# Fitting a nanobody to the helical face of an HPt domain

A leucine sticks out from one of the target's helices, offering a nonpolar foothold among polar and charged neighbours. The target is an HPt domain-containing protein from Dubosiella newyorkensis, and the binder is a 126-residue nanobody. Nothing here comes from experiment: the structures and binding effects are all computational predictions.

Target sequence: MYTLKDCFKELGGSYEEVRKRLPSDKMIVKFLKKFIDDPSFASLQEAIQNKDREQAFLAAHTLKGVCQNLGMHDLYMQANQLSDLLRHEWDEQGVLVFEETVPVYERAIQAIEKI

Starting nanobody: QVQLQESGGGLVQAGGSLRLSCAASGGTFELTAMAWFRQAPGKAREFAAGIHVLLDITDYEDSVKGRFTISRDNAKNTMYLQMNSLKPEDTAVYYCAAIFREYIRSIGKYKYRLYWGKGTQVTVSS

Modelled complex:
């Protein structure tokens, strides 16, 4: 049986840490399922394709905050790196980091879908 | 079309406070995230504060943490920036920025656009 603890292992995070912030398993599942519809990743993808630094930064920064609060550590690390790289100026390494972010995002979505 | 309108800027002495407002209007859209950026004279426009609609997660540039507070009022489709303990270094044009999701019928897809207000001047005298 696939548990929230199994899900957080796949996300690179800690069920115990998230439970300190969210008072029930029902609430954790609710917000993880809502993340599936969160537009930050799609907005980030469009911004990278268009070399739109300001949109890419804001989308990555937003994704970083959500991932940190929901215990999605692996995806948080990617979003944090993108946010830092693009905060002040366009950096082509952001394209490479975004390419690395895609499979991390897909694995996070797949893990959440199993709950 | 989507429009963002800032208000509440002005001249204030160091140590004072201002409250900026940003109202979103025009067209059908889905607000996903909003932020305040600022542009000091001769400098690039820089992130100051942001809020994400999921969980109302906020974040701040280090130079404004503890002094600025971002909030929103969903019923008014409006975001606020409360600026306290203002310093001359806070002098800038403050821009509201927001990412909206729109469905584009001609391509059958959602698109995400970053929109900017026209800016509101904040001047902090010593």
């Amino acid at each position: 049986m696939y548990t929230l603890k199994d899900c957080f292992k796949e996300l690179g995070g800690s069920y115990e840490e998230v439970r300190k912030r969210l008072p029930s398993d029902k609430m954790i599942v609710k917000f993880l399922k809502k993340f599936i519809d969160d537009p930050s990743f799609a907005s980030l993808q469009e911004a990278i394709q268009n070399k739109d630094r300001e949109q890419a930064f804001l989308a990555a920064h937003t994704l970083k905050g959500v991932c940190q609060n929901l215990g999605m550590h692996d995806l948080y690390m990617q979003a944090n790196q993108l946010s830092d790289l693009l905060r002040h100026e366009w950096d082509e390494q952001g394209v490479l980091v975004f390419e690395e972010t895609v499979p991390v995002y897909e694995r996070a979505i797949q893990a959440i879908e199993k709950i | 079309q989507v429009q963002l309108q800032e208000s509440g800027g002005g001249l204030v002495q160091a140590g004072g406070s201002l409250r900026l407002s940003c109202a979103a209007s025009g067209g059908t859209f889905e607000l996903t995230a909003m932020a305040w950026f600022r542009q000091a004279p001769g400098k690039a426009r820089e992130f100051a504060a942001g809020i994400h609609v999921l969980l109302d997660i906020t974040d701040y540039e280090d130079s404004v943490k503890g002094r600025f507070t971002i909030s929103r009022d969903n019923a008014k489709n409006t975001m606020y920036l409360q600026m306290n303990s203002l310093k001359p270094e806070d002098t800038a044009v403050y821009y509201c920025a927001a990412i909206f999701r729109e469905y584009i019928r001609s391509i059958g897809k959602y698109k995400y656009r970053l929109y900017w207000g026209k800016g509101t001047q904040v001047t902090v005298s010593s």

Numbering runs sequentially along each chain, without an antibody scheme. That leucine is target L58, initially met by binder A35 and I99. CDR2 lies around target V66, while CDR3 reaches from target P39 to Q55. All mutations are in the nanobody, and each variant is compared with the working design, meaning the best so far.

## Around target P39 and L58

T32G removes a CDR1 threonine that rests against target P39. The variant ranks better and becomes the working design. Glycine hardly reaches the proline, but binder I99 gains contact with target S43, and binder K111 with target E46. Possibly the threonine's hydroxyl is a poor neighbour for the nonpolar ring, and removing it lets the loops settle.

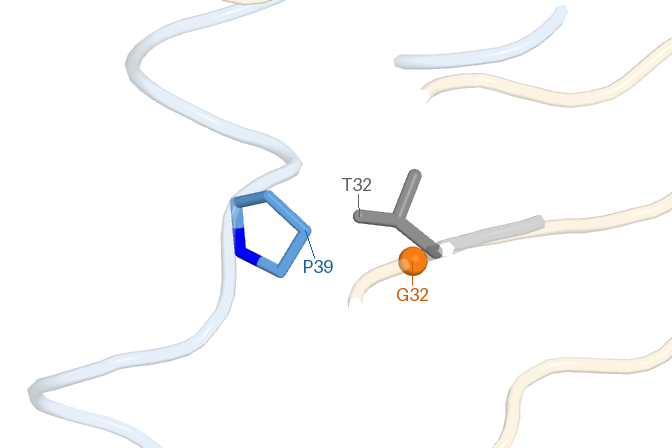
T32G beside target P39, with the old side chain gray, the new one orange and target residues blue. Each close-up shows one of several predicted models, with close polar atoms joined by dashes; the text goes by what most predictions agree on, which may be fewer bonds.

I99W+L114I changes two CDR3 residues. I99 sits against target S43, L58 and A59, while L114 lies along target E54 and Q55, with a backbone hydrogen bond to the latter. The pair ranks far worse, and no reliable binding arrangement emerges. Tryptophan may be too bulky here, though either mutation could be responsible.

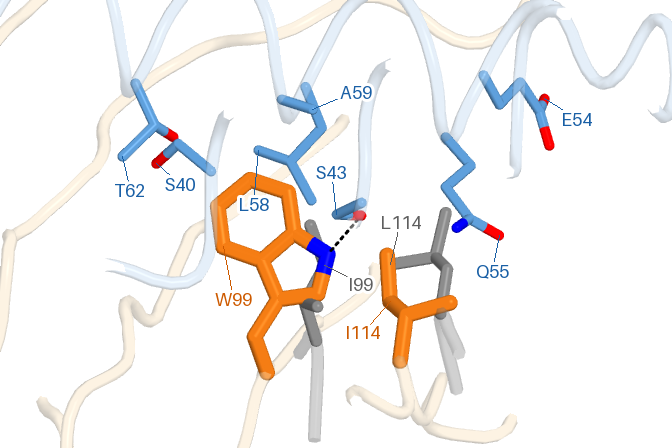
I99W+L114I near target S43, E54, Q55, L58 and A59.

L114N replaces that same leucine beside target E54 and Q55 with a polar residue of similar shape. It too ranks far worse. Asparagine hydrogen-bonds to target S43 and Q55 but lets go of E54, and binder Y112 loses its backbone hydrogen bonds to target E46 and Q55. The new polar contacts apparently cannot repay the loss of leucine's fit.

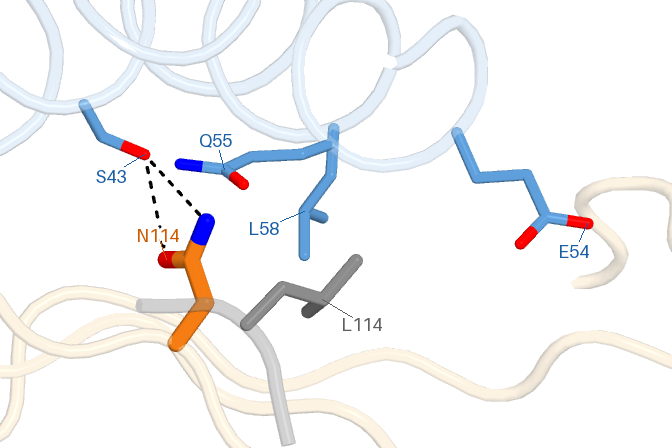
L114N with target S43, E54, Q55 and L58.

I99R puts a long, charged side chain where isoleucine meets target S43, L58 and A59. This ranks far worse, leaving T32G as the only mutation kept so far. The complex cannot be placed with confidence, but burying a charge against leucine and alanine would plausibly be costly.

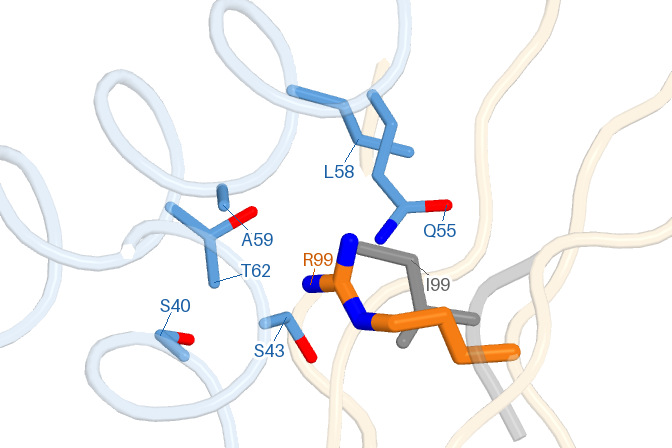
I99R facing target S43, L58, A59 and T62.

## CDR2 and the middle of the interface

In H52N+E102R, the CDR2 histidine being replaced hydrogen-bonds to target D38 and touches target T62 and V66, whereas the CDR3 glutamate has no lasting partner. The combination ranks better, and both mutations are carried forward. N52 keeps the histidine's partners. Nearby, binder L54 gains target D37 and D38, binder L55 trades target F31 and L70 for K34, and binder I57 leaves target G65. A smaller residue at 52 may let CDR2 reseat, but the charge reversal at 102 could also contribute.

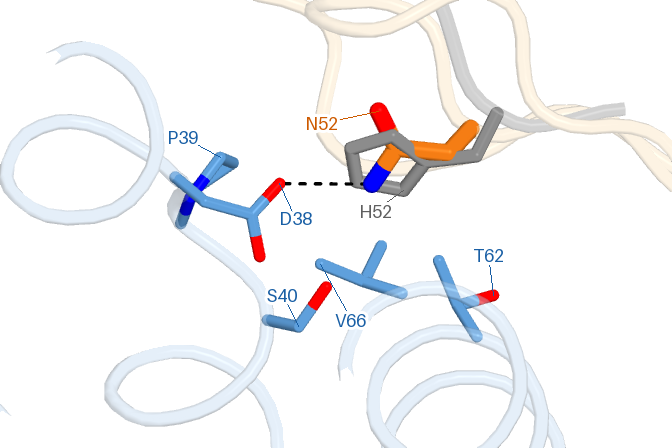
H52N among target D38, S40, T62 and V66.

A35T+R113L alters an alanine lying against target L58 and an arginine that only grazes target Q55. The result ranks far worse. Both new residues keep those same contacts, so the contacts do not explain the drop. Threonine might crowd the target leucine, or CDR3 might need a polar residue at 113.

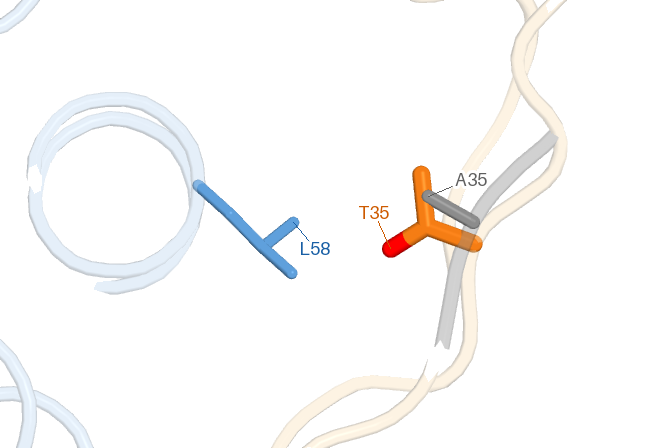
A35T next to target L58.

## CDR3 along target E46 and Q55

K111R exchanges a lysine in contact with target E46 for another positive residue. The ranking is about the same, so lysine stays. Arginine only brushes the glutamate, but preserving the charge may be enough.

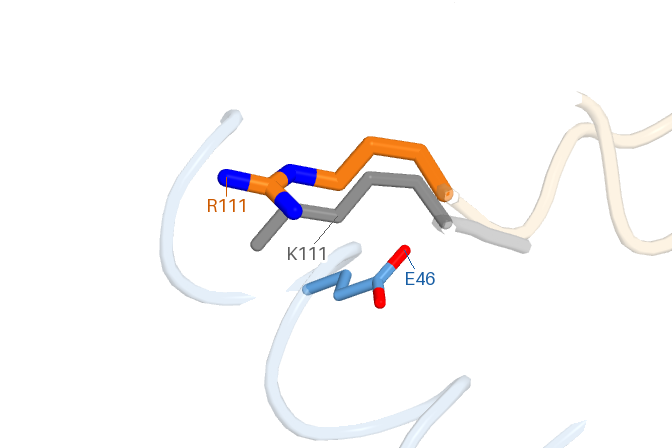
K111R beside target E46.

Y112I+L114V shrinks two side chains. Y112 spreads over target P39, A42, S43 and E46, with a backbone hydrogen bond to E46, and L114 covers target E54 and Q55. This variant ranks far worse. I112 no longer reaches target E46, while V114 loses target E54 and the backbone bond to Q55. The shorter, beta-branched residues probably cover too little surface, although their effects cannot be separated.

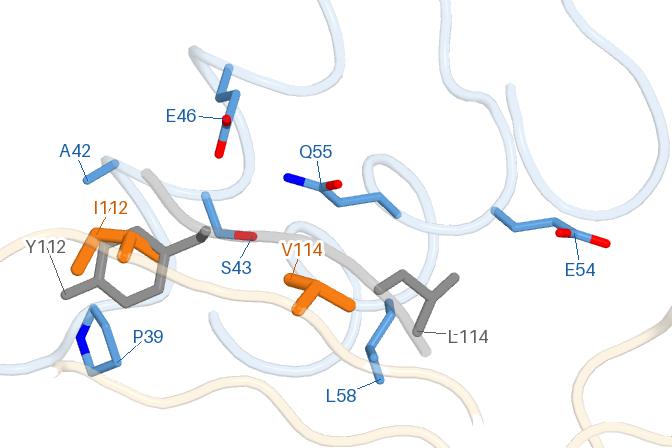
Y112I+L114V with target P39, A42, S43, E46, E54 and Q55.

R113K changes the arginine at the fringe of target Q55. It ranks about level with the working design and is not kept. Lysine makes the same glancing contact, suggesting that little depends on arginine's particular head group.

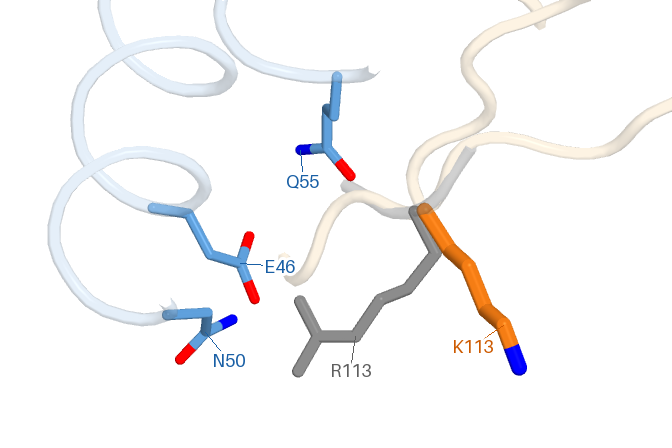
R113K near target E46, N50 and Q55.

L55S+Y112L replaces the CDR2 leucine touching target K34 and V66, along with the tyrosine spanning target P39 to E46. Together they rank far worse. Serine retains only a faint contact with target V66, and binder L54 also loses target K34. L112 gains a backbone hydrogen bond to target Q55 but gives up E46. Thinner packing in either loop could account for the decline.

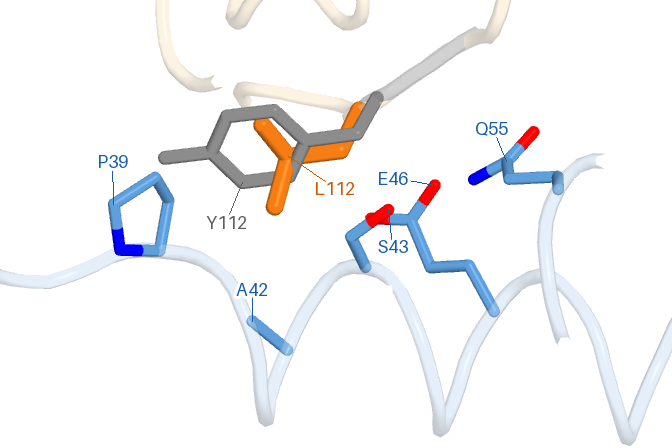
Y112L against target P39, A42, S43, E46 and Q55.

## Where CDR1 and CDR3 meet the proline

G32I puts a branched hydrocarbon where glycine scarcely reaches target P39. The variant ranks better, and I32 joins N52 and R102 in the working design. Isoleucine rests on the proline, binder N52 adds a hydrogen bond to target S40, and binder F37 and L55 gain target L58 and F35, respectively. Some contacts go, including the backbone bond from binder L114 to target Q55. Since glycine improves on threonine and isoleucine on glycine, the likely preference is for nonpolar contact without a hydroxyl.

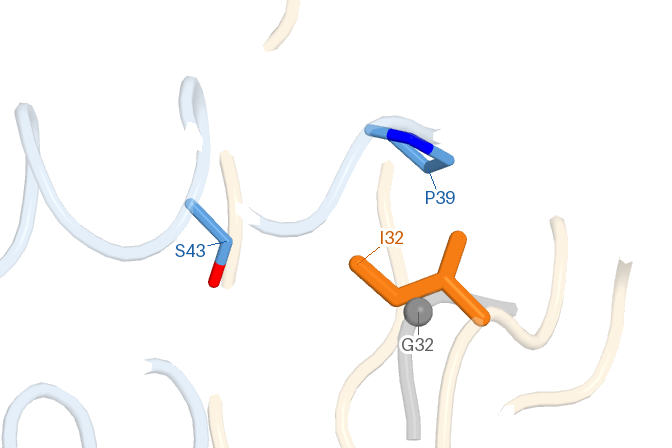
G32I beside target P39 and S43.

I99W, now on its own, enlarges the isoleucine seated against target L58 and A59. It ranks far worse, with no dependable model of the complex. Tryptophan is therefore damaging without any change at 114. Taken with I99R, this suggests a space too tight for large side chains.

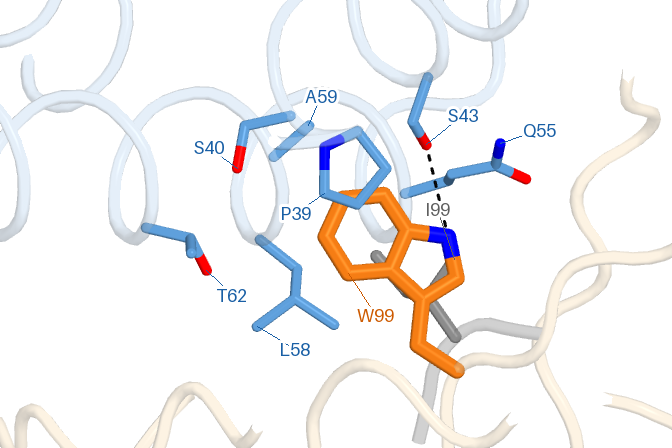
I99W among target S43, Q55, L58, A59 and T62.

R101V+Y112K changes an arginine lying against target P39 and the tyrosine covering target A42, S43 and E46. The pair ranks far worse, and its placement is too uncertain to read contacts from. Lysine might seem a natural partner for the target glutamate, but any attraction appears insufficient to offset replacing both residues.

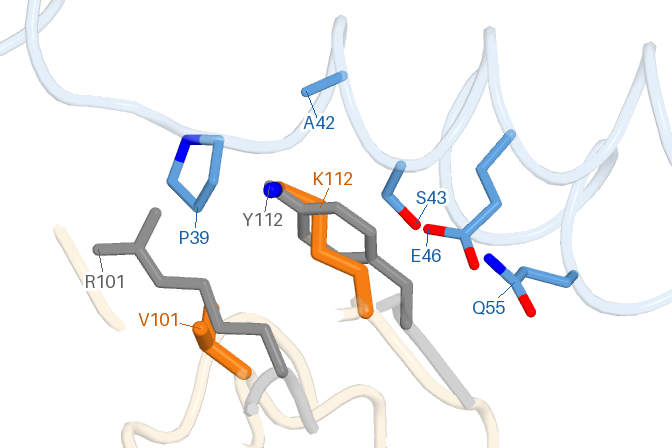
R101V+Y112K near target P39, A42, S43 and E46.

R101F alone swaps the arginine on target P39 for an aromatic ring. Again the variant ranks far worse. Phenylalanine still meets the proline, but contacts shift elsewhere: binder F37 and F47 lose target L58, and binder N52 loses its hydrogen bond to target S40. Arginine's flexibility or charge may help seat the wider interface.

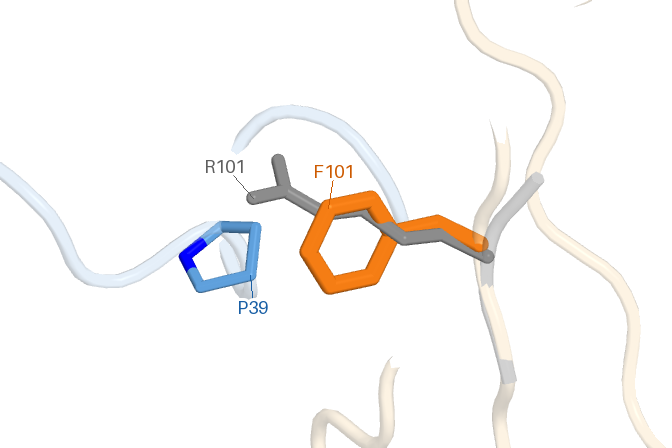
R101F against target P39.

## The edges of the interface

Y110M+L114I replaces a tyrosine that only skims target E46 and the leucine against target E54 and Q55. Compared with the working design, it ranks far worse. M110 remains peripheral. I114 touches target Q55 and L58 and makes a backbone hydrogen bond to Q55, but loses E54. Asparagine and valine at 114 also lose that contact, which casts suspicion on L114I without clearing Y110M.

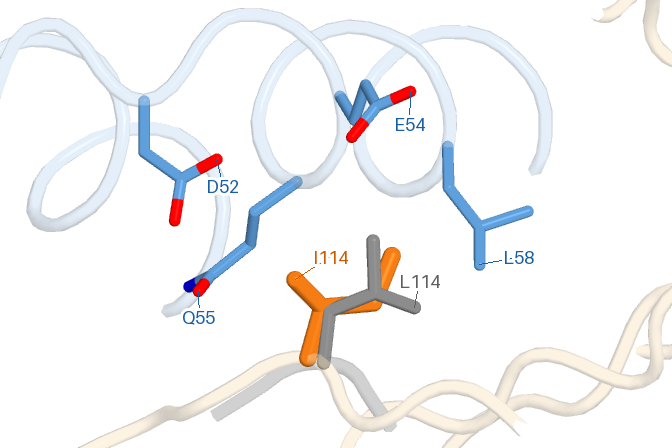
L114I with target D52, E54, Q55 and L58.

D56E lengthens a CDR2 aspartate that has no persistent contact with the target. The ranking is essentially unchanged, and aspartate stays. Glutamate finds no partner either, as might be expected when the charge is conserved away from the contact surface.

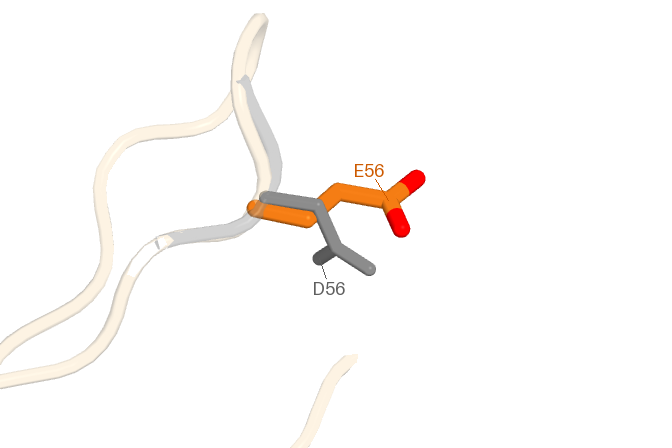
D56E, with no target residue close enough to be drawn.

R113K returns with I32 now in place, the arginine still just within reach of target Q55. Once more it ranks about the same and is left out. Lysine keeps the marginal contact, and binder F37 loses target L58 at no evident cost.

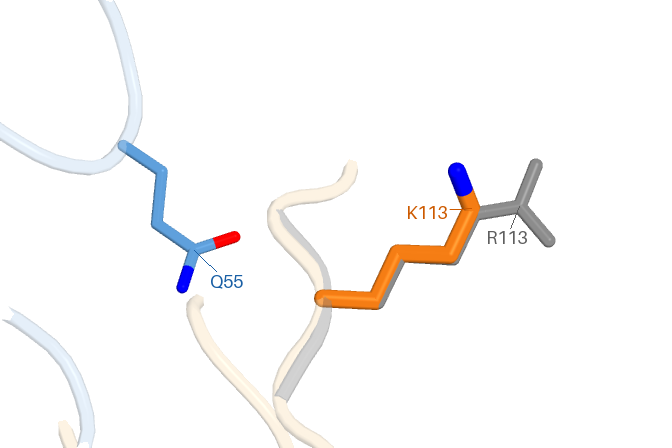
R113K beside target Q55.

## The whole interface

The best design overall is T32I+H52N+E102R, with position 32 reached by way of glycine. It ranks far better than the starting nanobody, and its interface is predicted with confidence.

Final nanobody: QVQLQESGGGLVQAGGSLRLSCAASGGTFELIAMAWFRQAPGKAREFAAGINVLLDITDYEDSVKGRFTISRDNAKNTMYLQMNSLKPEDTAVYYCAAIFRRYIRSIGKYKYRLYWGKGTQVTVSS

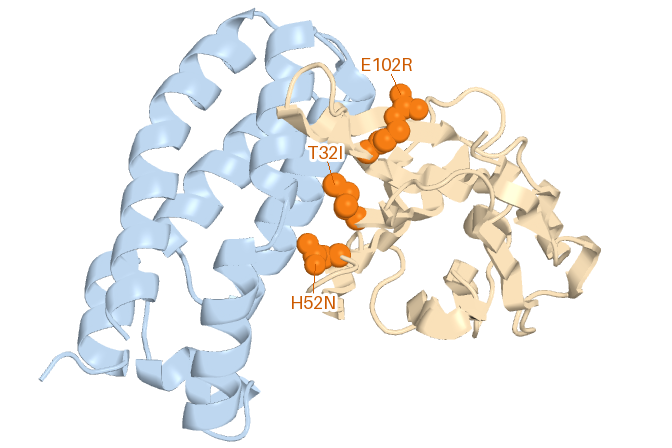
The final complex, with the target pale blue, the binder pale orange and the side chains of T32I+H52N+E102R as orange spheres.

The predictions favor a closely fitted nonpolar centre. Binder A35, F37, F47 and I99 surround target L58, while binder I32 and R101 meet target P39. In CDR3, they favor tyrosine at 112 to span target A42, S43 and E46, and leucine at 114 to reach both target E54 and Q55. In CDR2, the small polar N52 hydrogen-bonds to target D38 and S40, with binder L54, L55 and I57 covering the surface around target K34 and V66.

Complementary charges line the modelled rim: binder R45 pairs with target E54, binder E61 with target R87, and binder K111 with target E46. The first two pairs are untested by mutation. Charge-preserving swaps at binder 56, 111 and 113 make little predicted difference.

On the binder, the predictions argue most directly against tryptophan or arginine at 99, phenylalanine at 101 and asparagine at 114. Every other variant replacing Y112 or L114 also ranks far worse, as does A35T+R113L, though each of these carries a pair of mutations. Extra bulk or a new hydrogen bond is not expected to help binding if it disturbs the packing already there.